# Fitting a Helical Minibinder to GPP34

How does a small protein hold a surface that is oily in some places and charged in others? Our target, Golgi phosphoprotein 3 GPP34 from Micromonosporaceae, offers a helix bearing tryptophans, small hydrophobic residues and arginines, flanked by loops with exposed backbone. A binder has to cover the nonpolar parts while leaving the polar groups access to partners or water.

Target sequence: MTVYRTRTTTATASAAAGGVPVPVPAVAVRGRSPLLADEFFLLAADDVTGRPRLPAGPVGYGLAAALLADLVDAGALRVHSGRLWLAARHVPVDALGGWILRWLAAEPRHRRVGTWLALLAPRAHGQVARRLTAAGVVRPRTVRRRLLTTAVVQVPTDTNRAAWAWARLTVRLQRGDPLPAFEARLGGLCLVTGLDDFVLTGLPPAARRHLHRETTARLPAEIAELFTIARHRLDGAAHRHH

Starting binder, 74 residues with two helices: NKLKKLEKKAKKARKKFQKNLEKLLKAEEEFEKNGEIDEEKLEKALSALVKAKNEYRKIKEEFKKEEKKEKKKK

Predicted starting complex, target first:
């Protein structure tokens, strides 16, 4: 499994040389090597309160797409012609990734990306929340809603950690810089789910054009196909709700 | 008149957001240049950016609501 280190424009993680420790930037140390699903989860919620920025549907599909993208990036899955294929060789993945791969293996009749997005979407938020809670990144809190009902919200334990991904993306979009591979994935997922409105607020109009240009240019074909199918699923769901 | 006051607040809040975004950008450029990061400076810049973003978004939402009210009056 290839896990990208926490990205900054100022730091590229390199292999340690000769047993001498290389200082790791404080931001990189606080941010684990990023998984797209984890950073999208945090971005899709308020940095302080944990309240969702999006309806449950777009959040679920966005997280489902991110979870599959993380497995593609790890070399555990391939996307071809709208279908998912398990990689021939075993690669290490975390417990959540393993759960998805075992489910895929147990259901060989279902290979379509859209089918798996629909299966994962209602479960994705809970699964990522559990992973992030175990990592100490969020903490569940019961909050009141109107009419004495309650809900559980996943509150970030560190506001700056929760905001890091959108802040990095925002800086790159403000400057018109090329998006690194991870930011391109995150930005593309924002476009798919409607979270781009949050990211682009306060930026010049050119930032939206830059985001579209960079995601078109920098997403690998497999990730681009995955995100296109997720977008079509979300568009189809919106039309049926009429 | 109320819409004009909100527009002025929004412009001020956007300017503050842009100022804090520039501070974060400069802190990152210092890291690229020097290879070391002032953790407190970066944390303060990010925290300030988060607050400025939230305030700007709040004012924009107020402006949109007031804009809709003005349309219904016409």
């Amino acid at each position: 499994m290839t896990v990208y280190r926490t990205r900054t424009t100022t730091a590229t993680a390199s292999a340690a040389a000769g047993g001498v420790p290389v200082p790791v930037p404080a931001v990189a140390v606080r941010g684990r090597s990023p998984l797209l699903a984890d950073e999208f989860f945090l971005l899709a919620a308020d940095d302080v309160t944990g309240r969702p920025r999006l309806p449950a549907g777009p959040v679920g599909y966005g997280l489902a797409a991110a979870l599959l993208a993380d497995l593609v990036d790890a070399g555990a899955l391939r996307v071809h012609s709208g279908r998912l294929w398990l990689a021939a060789r075993h690669v290490p993945v975390d417990a959540l990734g393993g759960w998805i791969l075992r489910w895929l293996a147990a259901e060989p009749r279902h290979r379509r990306v859209g089918t798996w997005l629909a299966l994962l979407a209602p479960r994705a938020h809970g699964q990522v929340a559990r992973r992030l809670t175990a990592a100490g990144v969020v903490r569940p809190r019961t909050v009141r809603r109107r009419l004495l009902t309650t809900a559980v919200v996943q509150v970030p334990t560190d506001t700056n950690r929760a905001a890091w991904a959108w802040a990095r993306l925002t800086v790159r979009l403000q400057r018109g810089d090329p998006l690194p591979a991870f930011e391109a994935r995150l930005g593309g997922l924002c476009l798919v789910t409607g979270l781009d409105d949050f990211v682009l607020t306060g930026l010049p109009p050119a930032a939206r054009r830059h985001l579209h240009r960079e995601t078109t240019a920098r997403l690998p074909a497999e990730i681009a196909e995955l995100f296109t199918i997720a977008r079509h699923r979300l568009d189809g769901a919106a039309h049926r709700h009429h | 008149n109320k819409l004009k006051k909100l527009e002025k607040k929004a412009k001020k809040a956007r300017k503050k957001f842009q100022k804090n975004l520039e501070k974060l950008l400069k802190a990152e450029e210092e890291f690229e240049k020097n290879g070391e990061i002032d953790e407190e400076k970066l944390e303060k810049a990010l925290s300030a950016l988060v607050k400025a973003k939230n305030e700007y978004r709040k004012i924009k939402e107020e402006f949109k609501k007031e804009e809709k009210k003005e349309k219904k009056k016409k």

All structures and outcomes here come from computational models, and none has been checked by experiment. Each mutant is built from the incumbent, the best design so far, and compared with it. Mutations are always in the binder.

## Mutant 1

Q: What happens when helix 2 takes glutamate 39 to glutamine, glutamate 43 to aspartate, serine 47 to phenylalanine and lysine 53 to aspartate?

A: Predicted binding is far weaker, and the mutant cannot be placed reliably. In the starting design, Lys53 lies against target Trp166 and Phe198 and hydrogen-bonds to the backbone of Phe198, Val199 and Thr201. A short, negative aspartate cannot donate those bonds, making it a plausible culprit, though the mutations are not separated.

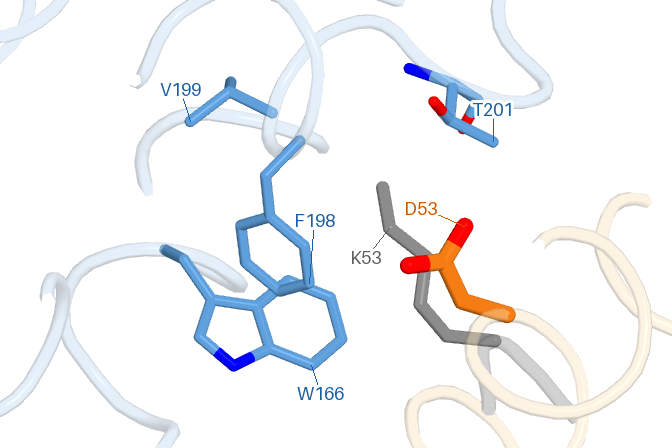
Lysine 53 to aspartate, overlaid on the earlier pose near target Trp166, Phe198, Val199 and Thr201, with the old side chain gray, the new orange and the target blue. Each close-up shows one of several predicted models, with close polar atoms joined by dashes; only those that persist from model to model count as bonds in the text.

## Mutant 2

Q: What does glutamate 43 to glutamine do alone?

A: Computed binding is essentially unchanged. The residue keeps its backbone hydrogen bond to target Asn160, and the new amide bonds to it too, without evident benefit.

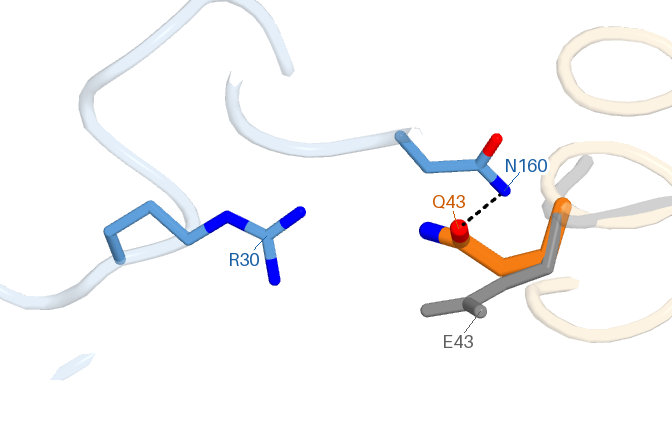
Glutamate 43 to glutamine, with target Arg30 and Asn160.

## Mutant 3

Q: How does phenylalanine 31 to tryptophan, in helix 1, fare?

A: It scores above the starting design and becomes the incumbent. Phe31 has no lasting contact, whereas the larger indole reaches target Pro25 and Trp164, probably burying more nonpolar surface. Binder Ile37 and Glu39 also gain contacts along the target's stretch from Pro23 to Ala26, while binder Val50 loses touch with target Asp47.

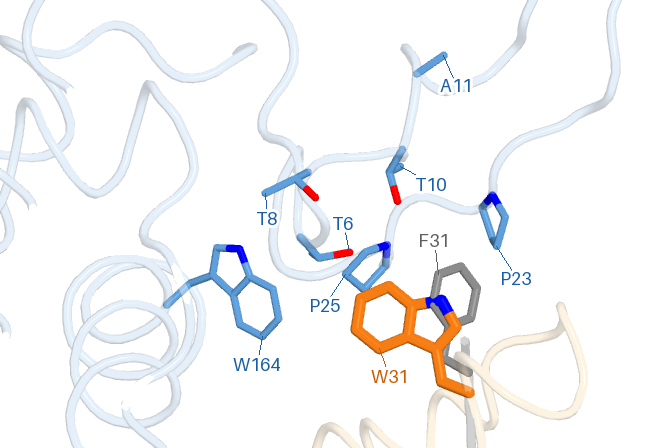
Phenylalanine 31 to tryptophan, with target residues including Pro23, Pro25 and Trp164.

## Mutant 4

Q: What about leucine 49 to phenylalanine, in helix 2?

A: The mutant scores level with the incumbent. Leucine already meets target Trp166. The ring extends to Ala167 and Thr170 as well, but the broader contact brings no predicted gain.

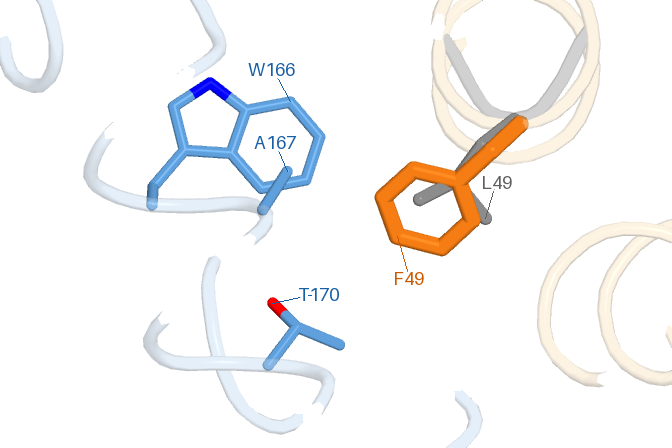
Leucine 49 to phenylalanine, with target Trp166, Ala167 and Thr170.

## Mutant 5

Q: What follows from glutamate 32 to methionine, leucine 46 to aspartate, asparagine 54 to arginine and tyrosine 56 to threonine?

A: Computed binding drops sharply, and no dependable pose emerges. Binder Leu46 normally rests against target Val27, Asn160 and Trp164, and Tyr56 against Thr201 and Gly202. Burying a charge at the first spot and shrinking the side chain at the second could each be costly. Glu32 and Asn54 have little contact to lose.

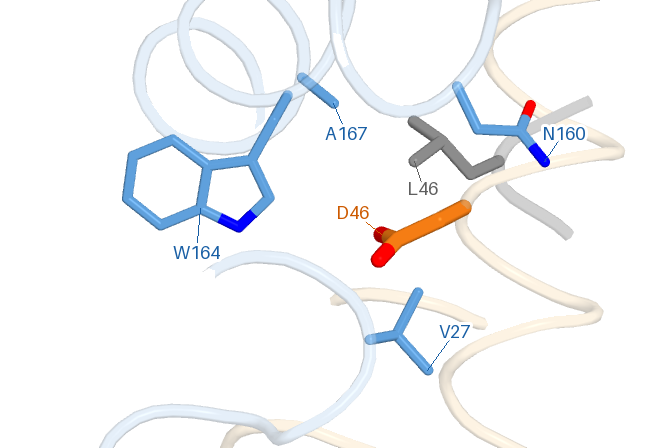
Leucine 46 to aspartate, with target Val27, Asn160, Trp164 and Ala167.

## Mutant 6

Q: What comes of leucine 24 to phenylalanine, leucine 25 to methionine, lysine 53 to arginine and glutamate 62 to methionine?

A: Predicted binding is stronger, and this new incumbent carries all four forward. In helix 1, both leucines touched target Val171. Phe24 now also covers Trp164 and Ala167, while Met25 keeps Arg175 and adds Gln174.

Binder Arg53 stays against target Trp166 and Phe198, trading the lysine's backbone bonds for a salt bridge to Asp47, despite the target's own Arg53 nearby. Position 62 remains off the interface. Fuller packing and the charge pairing may both help, but no single mutation can claim the credit.

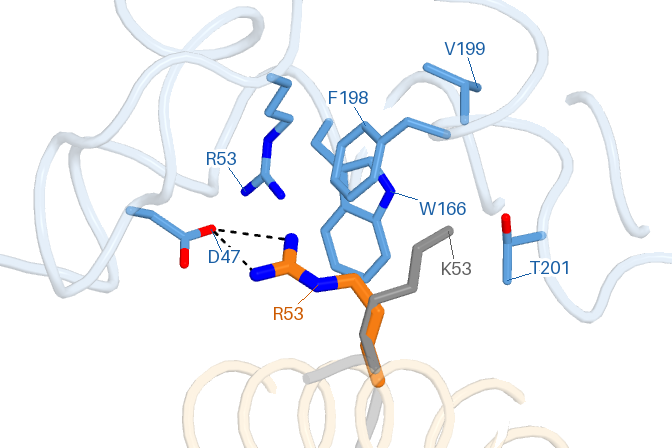
Lysine 53 to arginine, with target residues including Asp47, Arg53, Trp166 and Phe198.

## Mutant 7

Q: What if we combine glutamate 7 to lysine, glutamate 28 to leucine, glutamate 43 to glutamine and tyrosine 56 to phenylalanine?

A: Predicted binding holds about steady. Position 28 exchanges salt bridges with target Arg168 and Arg172 for nonpolar contact with Arg168 and Val171. Gln43 again bonds to target Asn160, Phe56 keeps the tyrosine's contacts, and position 7 stays clear of the target.

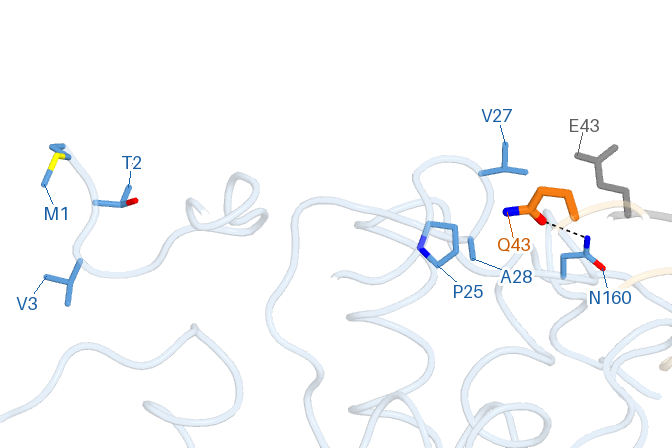
Glutamate 43 to glutamine, with target residues including Pro25, Val27 and Asn160.

## Mutant 8

Q: What does phenylalanine 17 to isoleucine do in helix 1?

A: It makes a poorer predicted binder. The ring spans target Trp166, Gly202 and Leu203, whereas isoleucine only grazes Thr201 and Gly202. The shorter, branched side chain probably cannot fill the space beside this loop.

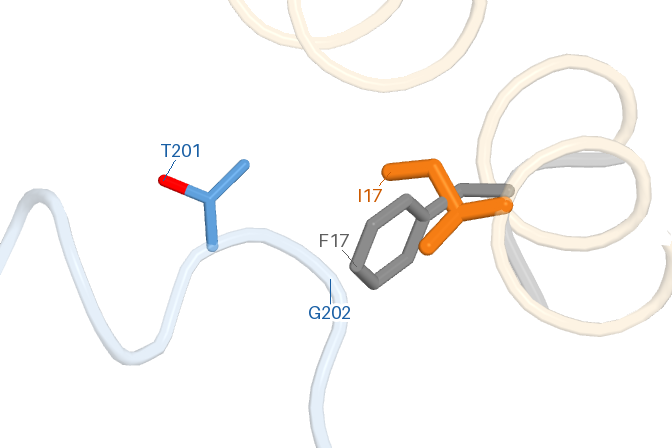
Phenylalanine 17 to isoleucine, with the old binder overlaid on the new pose near target Thr201 and Gly202.

## Mutant 9

Q: How does glutamate 28 to leucine behave by itself?

A: Computed binding hardly moves. The salt bridges to target Arg168 and Arg172 go, and leucine settles against Trp164, Arg168 and Val171, while binder Trp31 loses contact with Trp164. The gains and losses may simply cancel.

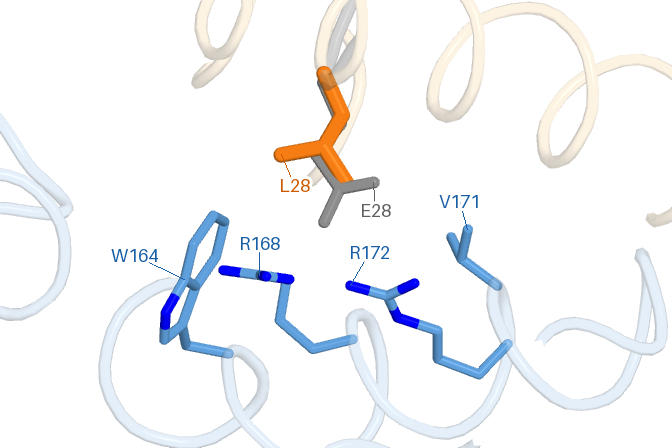
Glutamate 28 to leucine, with target Trp164, Arg168, Val171 and Arg172.

## Mutant 10

Q: What does glutamate 43 to glutamine do in the present incumbent?

A: Again, predicted binding is about the same. The backbone bond to target Asn160 persists, and the amide now finds the backbone of target Met1. The negative charge here appears dispensable.

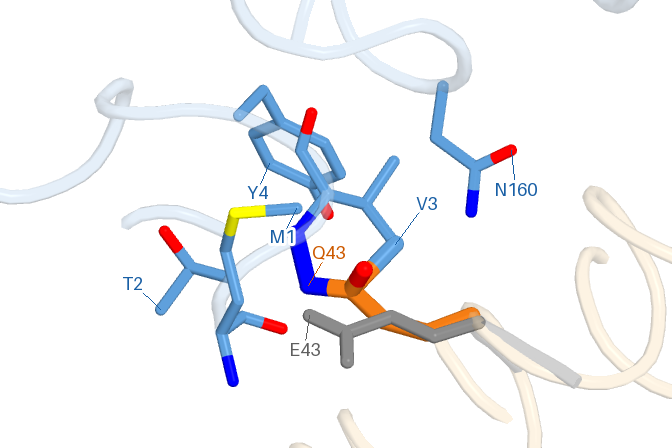
Glutamate 43 to glutamine, with target Met1 through Tyr4 and Asn160.

## Mutant 11

Q: What about valine 50 to isoleucine, in helix 2?

A: The two designs score alike. Valine only brushes the target, while the extra carbon lets isoleucine sit against target Thr159, Asn160 and Ala163. Binder Ser47 loses its backbone bond to Asn160, perhaps offsetting the closer fit.

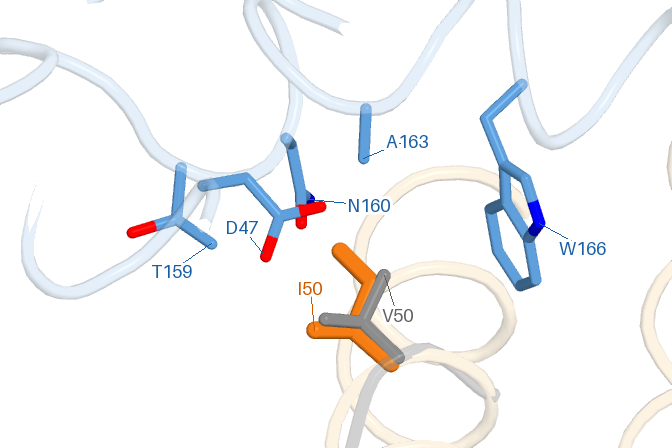
Valine 50 to isoleucine, with the old binder overlaid on the new pose near target Thr159, Asn160 and Ala163.

## Mutant 12

Q: What is the effect of glutamine 18 to serine, in helix 1?

A: There is no real change in computed binding. Glutamine hydrogen-bonds to target Gln174 and the backbone of Gly202, and serine reaches neither. Such bonds may be worth little when water can replace them.

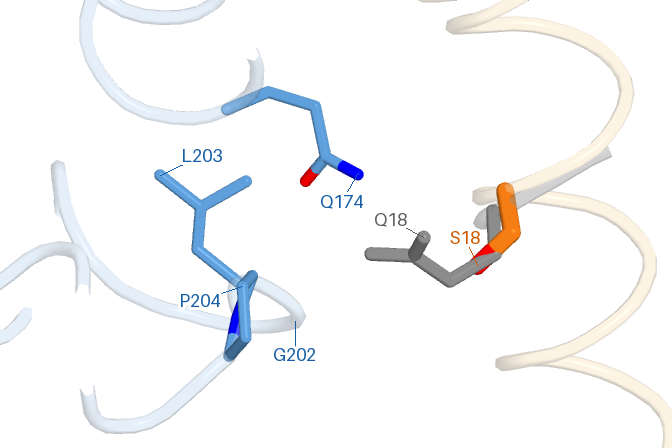
Glutamine 18 to serine, with target Gln174, Gly202, Leu203 and Pro204.

## Mutant 13

Q: How do arginine 14 to lysine, methionine 25 to valine, glutamate 43 to tyrosine and leucine 49 to tyrosine fare together?

A: The mutant scores far below the incumbent, and its pose shifts. Lys14 lacks the arginine's hydrogen bond to the backbone of target Gly202, and Val25 no longer reaches Gln174. Tyr49 leaves target Trp166 for Ala167 and Thr170, while Tyr43 keeps the backbone bond to Asn160. Binder Phe17 also loses target Trp166 and Leu203, so the damage looks distributed.

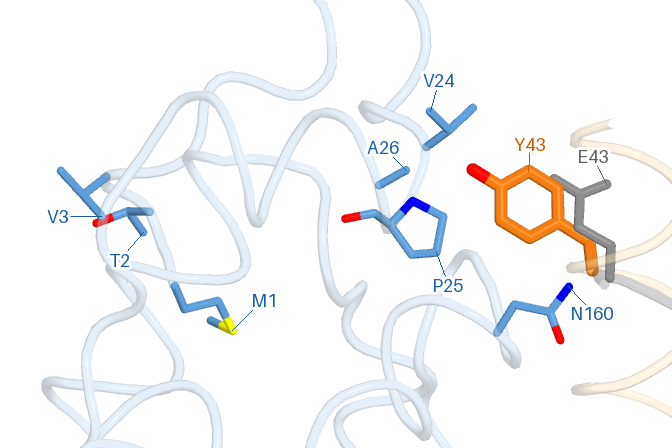
Glutamate 43 to tyrosine, with target residues including Met1, Pro25 and Asn160.

## Mutant 14

Q: What results from arginine 14 to phenylalanine, phenylalanine 24 to lysine, glutamate 28 to methionine and leucine 49 to phenylalanine?

A: This is a much poorer predicted binder. Lys24 scarcely meets the nonpolar patch of target Trp164, Ala167 and Val171, and Phe14 touches Gly202 without bonding to it. Met28 gives up the salt bridges, and Phe49 contacts the target as in mutant 4. Since similar changes at 28 and 49 are tolerated alone, suspicion falls on 24 and 14.

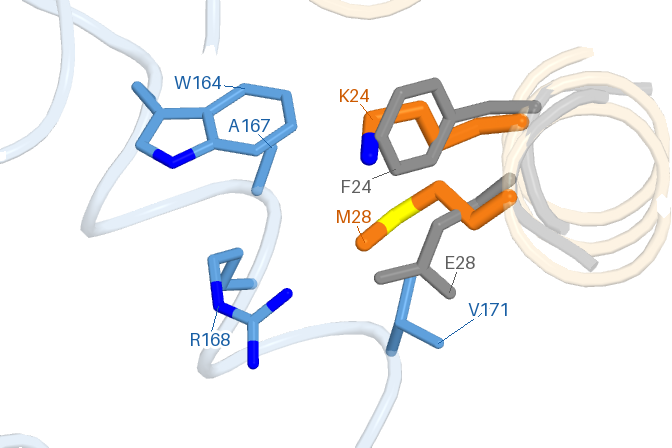
Phenylalanine 24 to lysine and glutamate 28 to methionine, with the old binder overlaid on the new pose near target Trp164, Ala167, Arg168 and Val171.

## Mutant 15

Q: What happens with phenylalanine 17 to methionine?

A: Predicted binding is on a par with the incumbent's. Methionine gives up target Trp166 and Leu203 but lies against Thr201 and Gly202, which isoleucine only grazes. Reaching the loop therefore seems to matter more than having a ring.

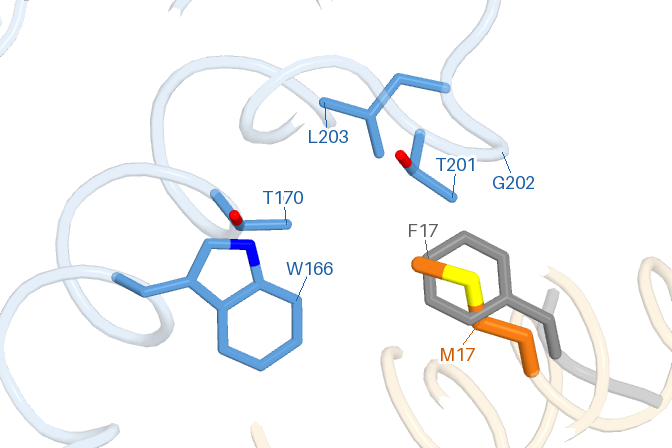
Phenylalanine 17 to methionine, with target residues including Trp166, Thr201, Gly202 and Leu203.

## Mutant 16

Q: What about phenylalanine 17 to proline, glutamate 29 to glutamine, glutamate 32 to isoleucine and leucine 42 to proline?

A: Computed binding goes down. Pro17 has no lasting target contact, and binder Arg14 loses target Gly202. Positions 29 and 32 forfeit salt bridges to target Arg175 and Arg168, although Pro42 still touches Trp164. Proline also disrupts helical hydrogen bonding, so several causes are possible.

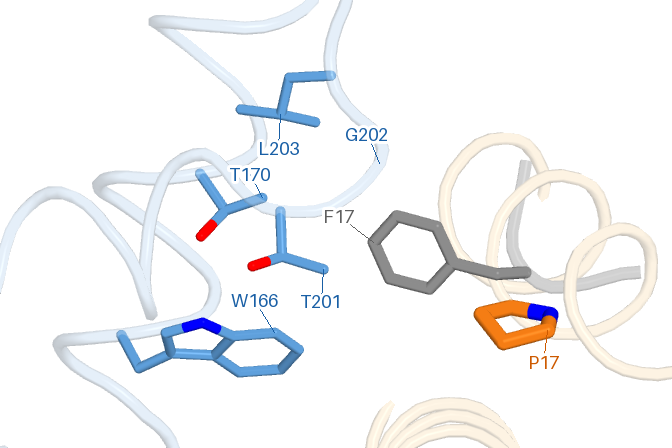
Phenylalanine 17 to proline, with target residues including Trp166, Gly202 and Leu203.

## Mutant 17

Q: What does tyrosine 56 to phenylalanine do alone?

A: The mutant roughly ties with the incumbent in predicted binding. Either ring lies against target Thr201 and Gly202, suggesting that the hydroxyl contributes little.

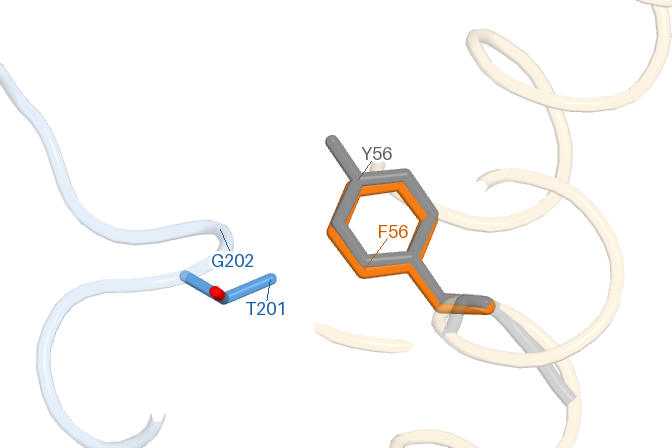
Tyrosine 56 to phenylalanine, with target Thr201 and Gly202.

## Mutant 18

Q: How does glutamine 18 to methionine fare?

A: Computed binding stays much as it is. Methionine merely skims target Gln174 and Gly202. As with serine, losing the glutamine's hydrogen bonds has no clear cost.

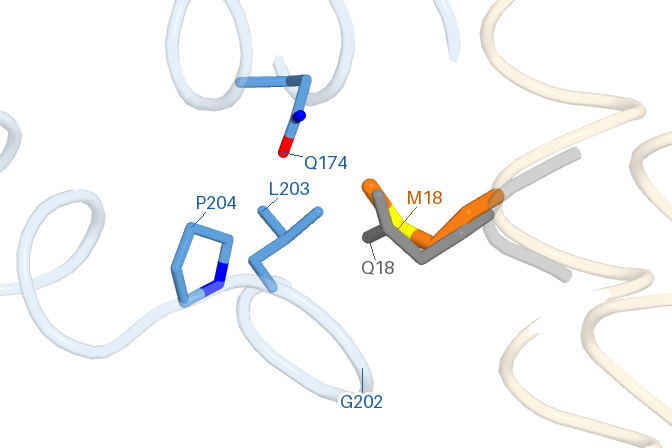
Glutamine 18 to methionine, with target Gln174, Gly202, Leu203 and Pro204.

## What this target wants

The best design is mutant 6, which scores above the start and has a confidently modelled interface. It carries Phe24, Met25, Trp31, Arg53 and Met62.

Final sequence: NKLKKLEKKAKKARKKFQKNLEKFMKAEEEWEKNGEIDEEKLEKALSALVKARNEYRKIKEMFKKEEKKEKKKK

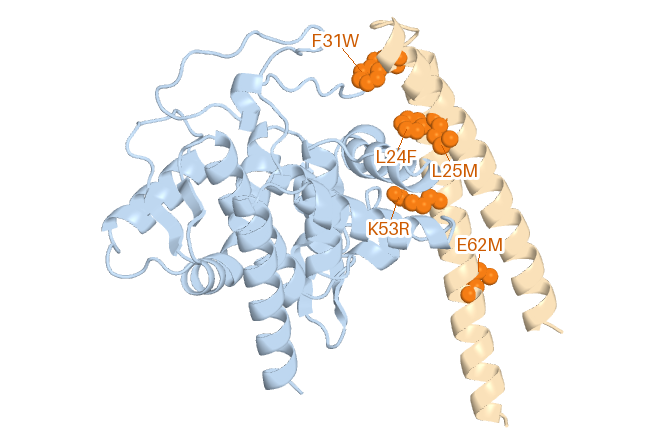
The whole final complex, with the target pale blue, the binder pale orange and side chains that differ from the start as orange spheres.

The predictions favor broad nonpolar coverage of the target helix from Trp164 to Val171, supplied by binder Leu21, Phe24, Trp31, Leu42, Leu46 and Leu49, with Met25 extending toward target Arg175. Only the advantage of Trp31 is shown in isolation. Beside the target loop around Gly202, they favor phenylalanine or methionine at binder position 17 and an aromatic ring at 56. A long, positive side chain suits position 53, near target Asp47 and Phe198, and arginine seems worth keeping at 14, though both inferences rest on combined mutations.

Binder Glu28, Glu29 and Glu32 complement the target's arginines, but leucine serves about equally at 28. Positions 18, 43 and 50 also tolerate the single substitutions tried, and extra contacts do not guarantee stronger predicted binding.

The models argue against isoleucine at 17 and, less directly, against charges at 24 or 46, aspartate at 53 and prolines within the binder's helices.